# Substitutions in a nanobody directed at glutaredoxin

Target, glutaredoxin from Actinomycetes: MPESAGTGRAVTLLVRERCHLCDVALAEVREVCGELGVPWSTEDVDADPEQRAEYGDRVPVILVDGVEHGYWKVEPDRLRAALTR

Starting nanobody, numbered sequentially along the chain: EVQLVESGGGVVQPGGSLRLSCAASGFIFRYNDMHWVRQAPGKGPEWVSSILPLSGYTLYADSVKGRFTISRDNSKNTLYLQMNSLRPEDTALYYCARTKYGISYYELELELIDYSSQGTLVTVSS

Modelled complex:
């Protein structure tokens, strides 16, 4: 489901090649989003120069509905709260 | 720029084996769920198998469990399907696919596919 549809929540995890923190974050995003039925995706931060400039120094970045929610680590309870209101 | 290119199809006798490969480019392969789908002549597409990133958790349609093995090599950006004990009903066009969103330990809903390969024909006949 696209984030811009406005009918539900979506999570995007900005990631990079060779990124150990990204591995951990992906597993946690998958678990929380799977539990709640929320669609989630990954995007390569380095594939878009504007994303790289804005986020490249703090990957992985967690976006909820396109808005920065956190970075480096997923905090599961905080993410659940953001996704459930 | 996302590309999926499969290979390995062919003609094989019942009970035989084939290994399909799918080379991926244009995205970070290791962070994406990857899938195999098949379409038999005159039928709609049928989900076959999925493999999740990192943990490598695998899912199979009941019709192929115990006979097919999905795997991936993240260093080569390549997805595989090892098909053993092939039967005539496995005859189909097989293609690999990516979904836009990660799946959550369920069988794939085909409408979630955003990119697929063109397909390689597997024919199982005497």
């Amino acid at each position: 489901m696209p984030e811009s549809a406005g009918t539900g929540r979506a999570v995007t995890l900005l990631v990079r090649e060779r990124c150990h923190l990204c591995d951990v974050a992906l597993a946690e995003v998958r678990e929380v989003c799977g539990e709640l039925g929320v669609p989630w995706s990954t995007e390569d931060v380095d594939a878009d120069p504007e994303q790289r400039a804005e986020y490249g120094d703090r990957v992985p970045v967690i976006l909820v509905d396109g808005v920065e929610h956190g970075y480096w680590k997923v905090e599961p309870d905080r993410l659940r709260a953001a996704l459930t209101r | 720029e996302v590309q999926l290119v499969e290979s390995g199809g062919g003609v094989v006798q019942p009970g035989g084996s084939l290994r399909l490969s799918c080379a991926a480019s244009g995205f970070i392969f290791r962070y994406n769920d990857m899938h195999w789908v098949r379409q038999a002549p005159g039928k709609g597409p049928e989900w076959v198998s999925s493999i999740l990133p990192l943990s490598g958790y695998t899912l199979y349609a009941d019709s192929v469990k115990g006979r097919f093995t999905i795997s991936r090599d993240n260093s080569k950006n390549t997805l595989y399907l090892q098909m053993n004990s092939l039967r005539p009903e496995d005859t189909a066009l097989y293609y690999c696919a990516r979904t836009k969103y990660g799946i959550s330990y369920y069988e794939l809903e085909l409408e979630l596919i955003d990119y697929s390969s063109q397909g390689t024909l597997v024919t199982v006949s005497s």

All structures and binding outcomes described here were computed predictions, not measurements.

## R30Y

Against the target, R30Y made for an essentially unchanged binder in the prediction, and the starting design remained the incumbent. In the binder's CDR1 loop, R30 formed a salt bridge with target D23, a helix residue. Tyrosine instead hydrogen-bonded to D23 and lay against it, apparently an even trade.

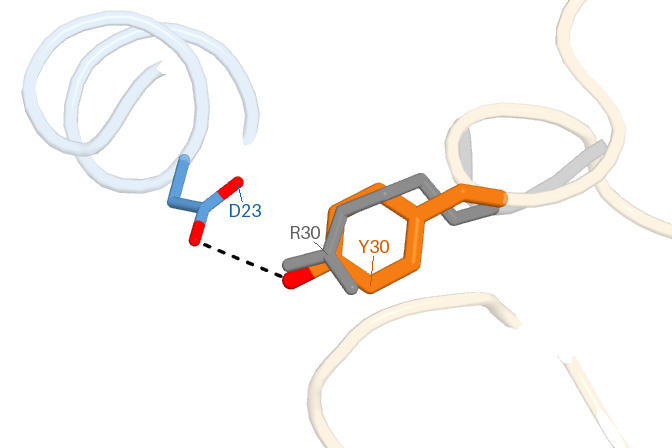
R30Y beside target D23, with the old side chain in gray, the new one in orange and the target in blue. The close-ups each come from a single predicted structure, whose polar contacts are dashed; the text follows the consensus of the predictions, so the two can differ.

## N32H

N32H improved predicted affinity and was carried forward. Asparagine and histidine alike only grazed target T42 from CDR1, so local contacts did not explain the gain. Elsewhere, binder L112 gained contact with target P2, while binder L52 lost contact with target R30.

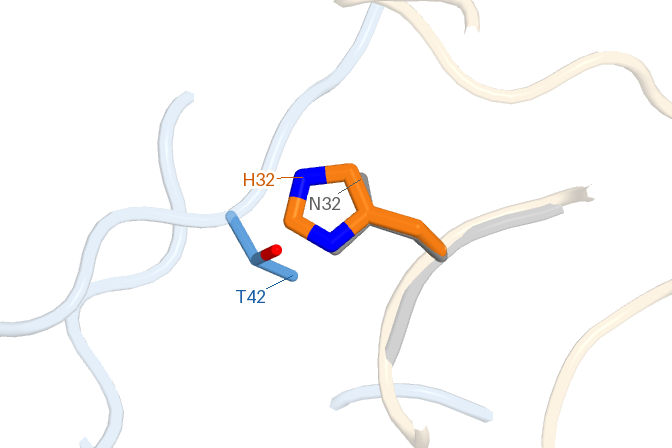
N32H beside target T42.

## L112E

Incorporating L112E boosted predicted affinity, and this variant became the incumbent. The CDR3 leucine had rested against target P2. Glutamate touched both M1 and P2 and hydrogen-bonded to the M1 backbone, suggesting that a polar acceptor suited the target's N-terminus.

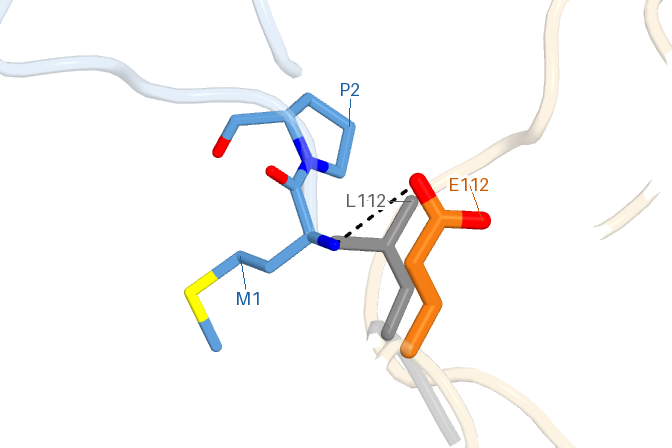
L112E with target M1 and P2.

## I28D

Next to the incumbent, the I28D variant was predicted to bind far worse. In CDR1, I28 lay against target R16, E17 and D44, whereas the variant could not be placed reliably. Aspartate probably sacrificed packing while bringing negative charge near two acidic residues.

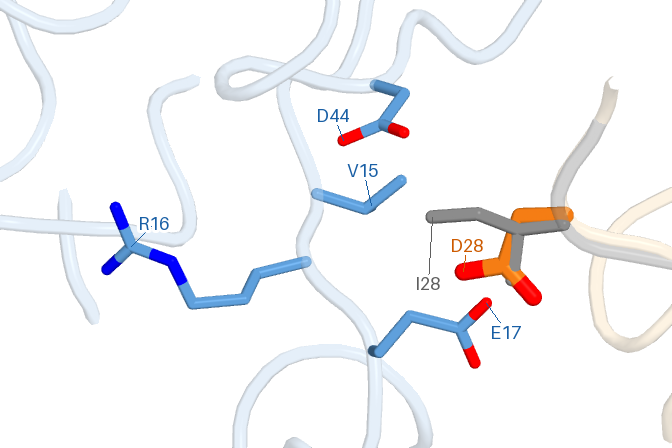
I28D overlaid on the earlier design's pose, with target V15, R16, E17 and D44.

## Y31K

When the binder took on Y31K, its modelled engagement was greatly impaired. Y31 of CDR1 nestled among target V15, C22, D23, L26 and T42, hydrogen-bonding to D23 and the C19 backbone. Lysine yielded no dependable binding mode, plausibly because a flexible, charged chain could not replace the ring between helix and strands.

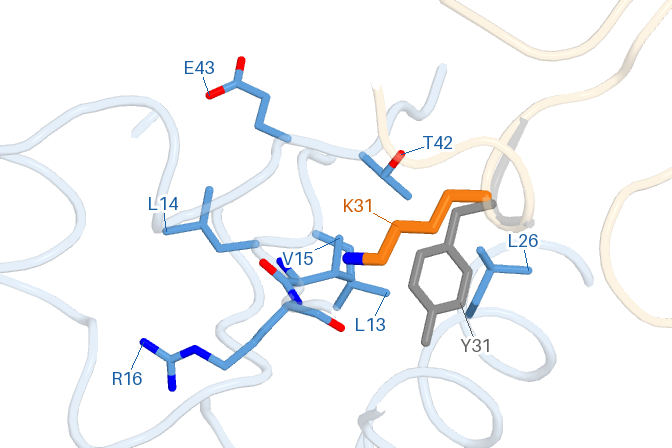
Y31K overlaid on the earlier design's pose, with target residues including V15, L26 and T42.

## I28N

The I28N variant seemed, in the model, to bind far less strongly than the incumbent. Isoleucine's packing against target R16, E17 and D44 gave way to an uncertain placement. Since neutral asparagine fared like aspartate, lost nonpolar contact was a likelier common cause than charge.

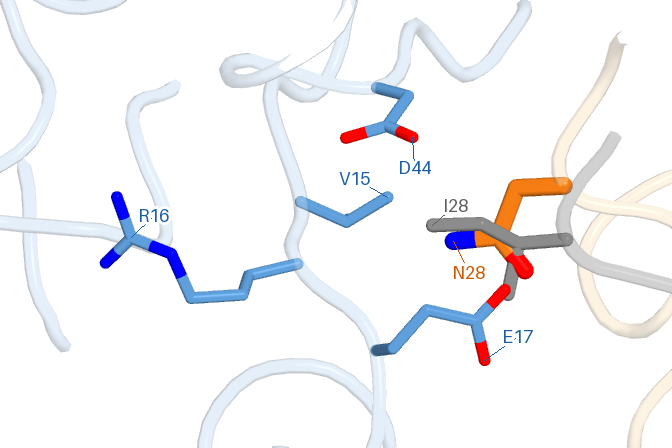
I28N with target V15, R16, E17 and D44.

## Y101L

Y101L made for a much worse predicted binder. In CDR3, Y101 lay across target P39, W40 and S41, where a loop enters a strand. The leucine variant had no well-defined position on the target, suggesting that hydrophobicity alone could not replace the broad ring.

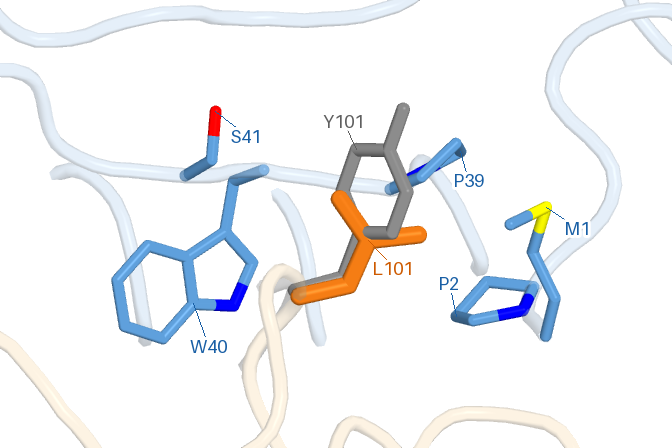
Y101L overlaid on the earlier design's pose, with target M1, P2 and P39 to S41.

## Y101I

Y101I sharply weakened computed affinity. No trustworthy arrangement replaced the tyrosine's contacts with target P39, W40 and S41. Like leucine, isoleucine presumably covered this stretch less well than a flat aromatic group.

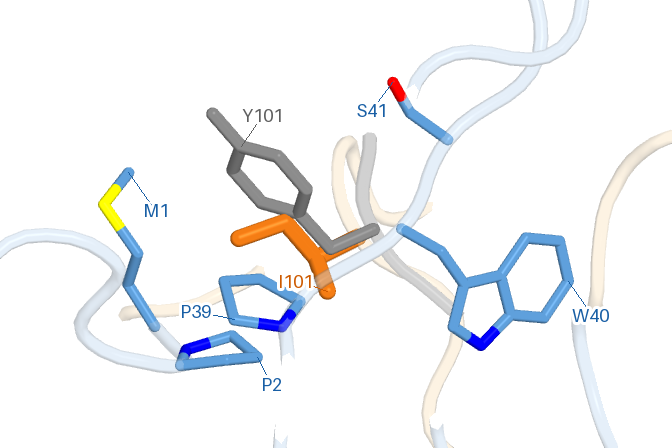
Y101I overlaid on the earlier design's pose, with target M1, P2 and P39 to S41.

## R30K

Incorporating R30K into the binder reduced predicted affinity. Lysine kept the salt bridge to target D23, so the contacts did not explain the decline. Given that tyrosine had been tolerated, a planar hydrogen-bonding group may have mattered more than charge.

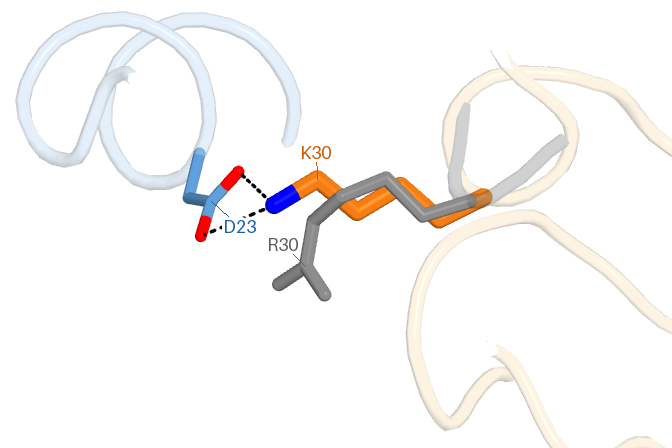
R30K beside target D23.

## Y31V

Compared with the incumbent, the Y31V variant bound far worse in the model. Valine still touched target L26 and T42 but lost V15, C22, D23 and both hydrogen bonds. It appeared too short to span the site, and it lacked the hydroxyl.

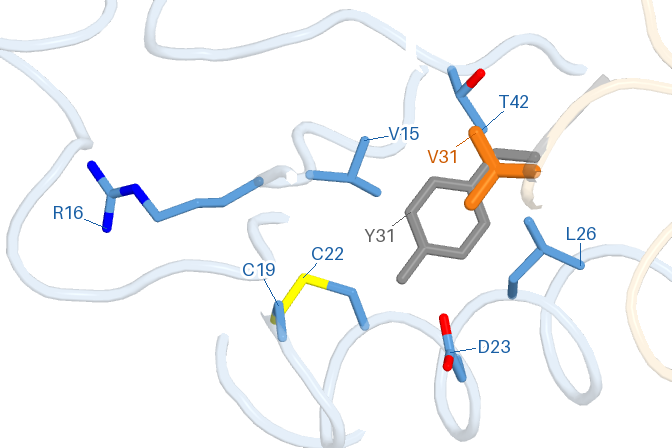
Y31V with target residues including C19, D23, L26 and T42.

## E112Y

With E112Y, the binder's predicted engagement was severely impaired. Glutamate's contacts with target M1 and P2 disappeared, hydrogen bond included, and tyrosine found no consistent partner. The bulky ring seemed a poor match for the chain terminus.

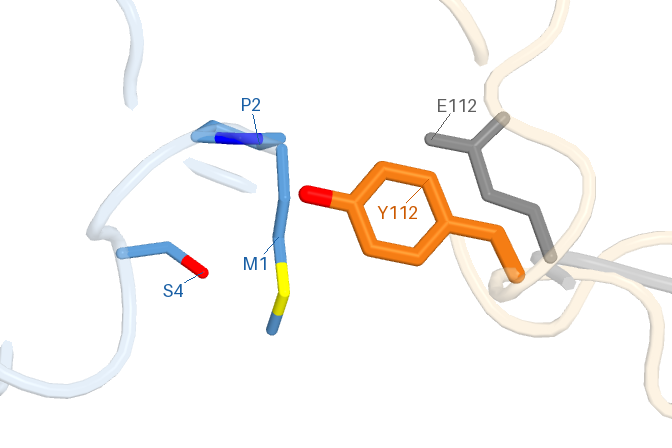
E112Y with target M1, P2 and S4.

## Y31I

The Y31I variant appeared to bind much less strongly than the incumbent in the prediction. No reliable complex emerged. Although hydrophobic, isoleucine could not reproduce tyrosine's hydrogen bonds to target C19 and D23, and probably lacked its reach.

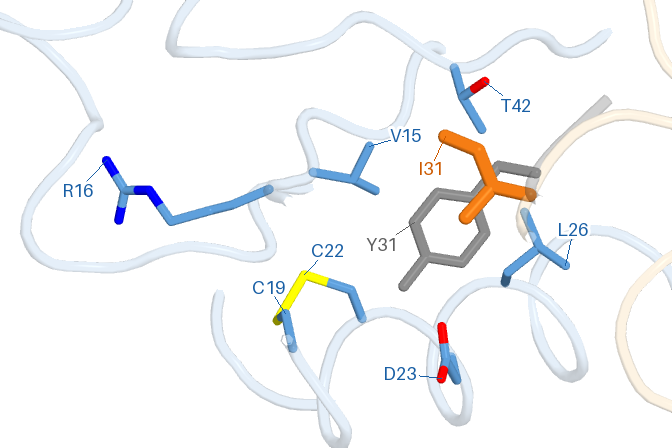
Y31I with target residues including V15, C19, D23 and L26.

## E112V

Against the target, E112V made for a worse binder in the model. Valine retained contact with target M1 but lost P2 and the hydrogen bond, consistent with that bond contributing to glutamate's advantage.

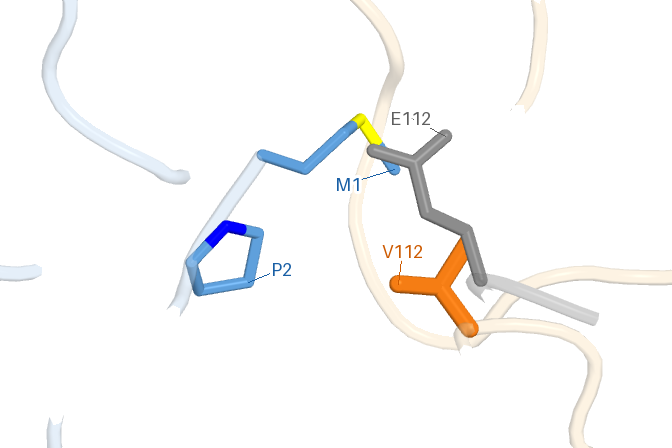
E112V with target M1 and P2.

## Y31W

Y31W greatly weakened predicted affinity. Tyrosine's network around target C22, D23 and L26 gave way to an unresolved binding mode. Aromaticity alone seemed insufficient, perhaps because tryptophan was too wide and offered no equivalent of the hydroxyl.

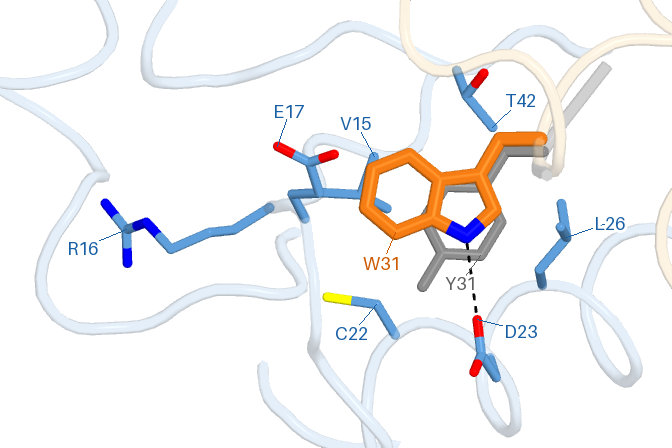
Y31W with target residues including V15, C22, D23 and L26.

## L54R

Introducing L54R reduced computed affinity steeply. L54 of CDR2 leaned on D23 and L26 of the target helix, and the arginine variant could not be positioned with confidence. Despite the nearby aspartate, this site apparently favored compact nonpolar packing over a long cationic chain.

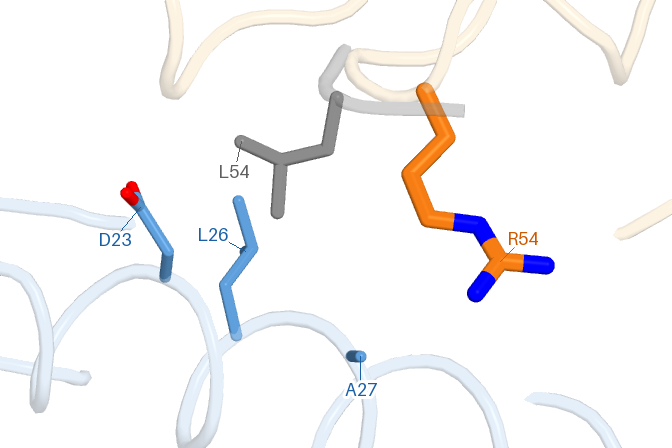
L54R with target D23, L26 and A27.

## P53A

Next to the incumbent, the P53A variant was predicted to bind better, and it took the incumbent's place. The CDR2 proline had pressed against target L26, whereas alanine only brushed target R30. Reduced contact did not explain the gain, though removing the rigid ring may have let the loop settle more favorably.

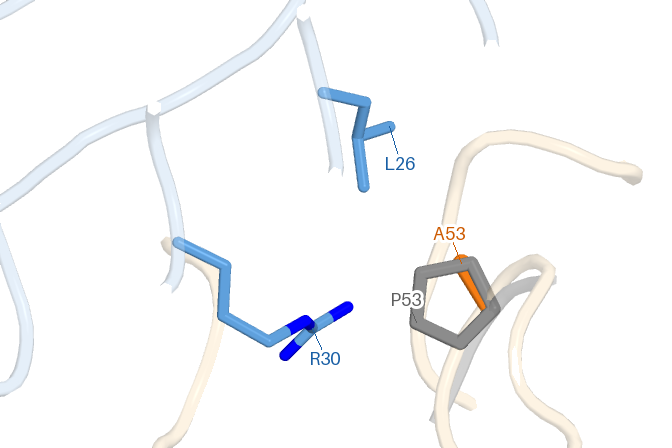
P53A with target L26 and R30.

## Y101V

Once the binder took on Y101V, its expected engagement was impaired. Valine kept contact with target P39 but lost W40 and S41, and a new backbone hydrogen bond between binder Y31 and target T42 did not make up the difference. Tyrosine's breadth again seemed important.

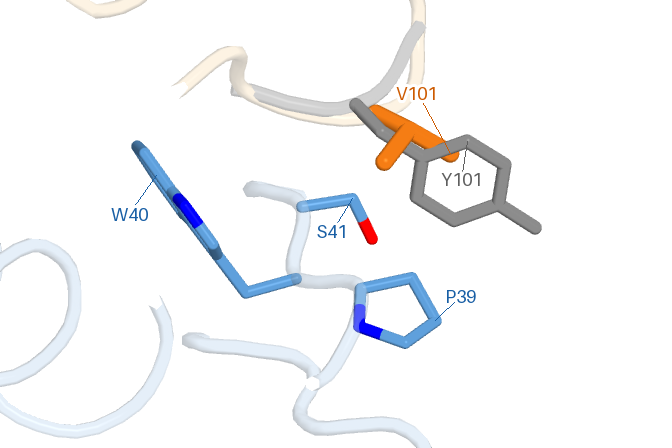
Y101V with target P39, W40 and S41.

## G102D

In the prediction, the G102D variant seemed to bind less strongly than the incumbent. Aspartate preserved the CDR3 glycine's backbone-to-backbone hydrogen bond with target W40 and added packing and further hydrogen bonding there. However, binder Y101 exchanged target S41 for A10, suggesting that the new side chain displaced its neighbor.

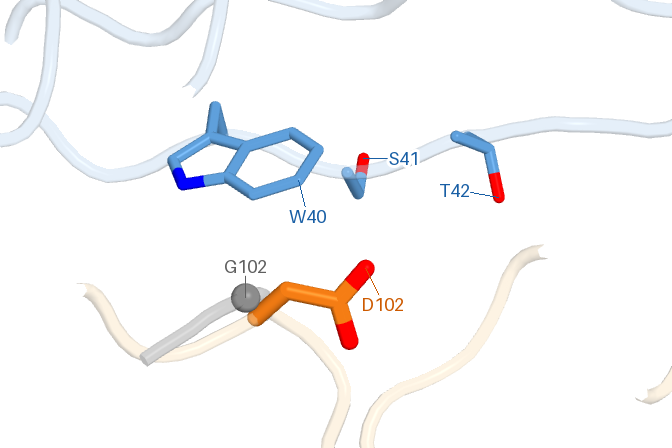
G102D with target W40, S41 and T42.

## N32H, P53A and L112E combined

The best design overall carried N32H, P53A and L112E: EVQLVESGGGVVQPGGSLRLSCAASGFIFRYHDMHWVRQAPGKGPEWVSSILALSGYTLYADSVKGRFTISRDNSKNTLYLQMNSLRPEDTALYYCARTKYGISYYELELEEIDYSSQGTLVTVSS

It was predicted to bind far better than the starting nanobody, with a confidently modelled interface. None of the substituted residues was among its principal contacts, so the interaction of binder E112 with the target's N-terminus may not have been persistent.

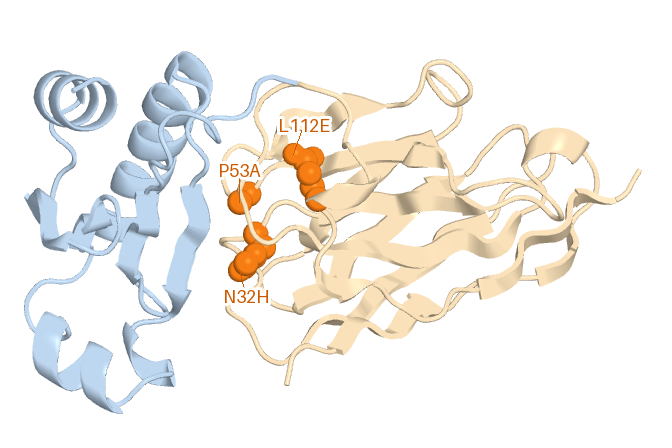
The final complex, with the target in pale blue, the binder in pale orange and the side chains differing from the start as orange spheres.

## What the predictions favored

The predictions favored tyrosine at binder position 31, combining ring packing with hydrogen bonds to target C19 and D23. They also favored nonpolar I28 and L54, a broad Y101 over target P39 to S41, and G102 paired with the target W40 backbone. At binder position 30, arginine or tyrosine suited target D23. Target R30 was held by a salt bridge from binder D33, packing from L52 and a backbone hydrogen bond from I103, although these positions were not varied. Around this core, the binder fared better with histidine at 32, a small alanine at 53 and an acidic glutamate at 112.

The predictions argued against charged, aliphatic or larger aromatic residues at binder position 31, small polar residues at 28 and branched aliphatic ones at 101. They also disfavored lysine at 30, arginine at 54, aspartate at 102 and hydrophobic or aromatic residues at 112.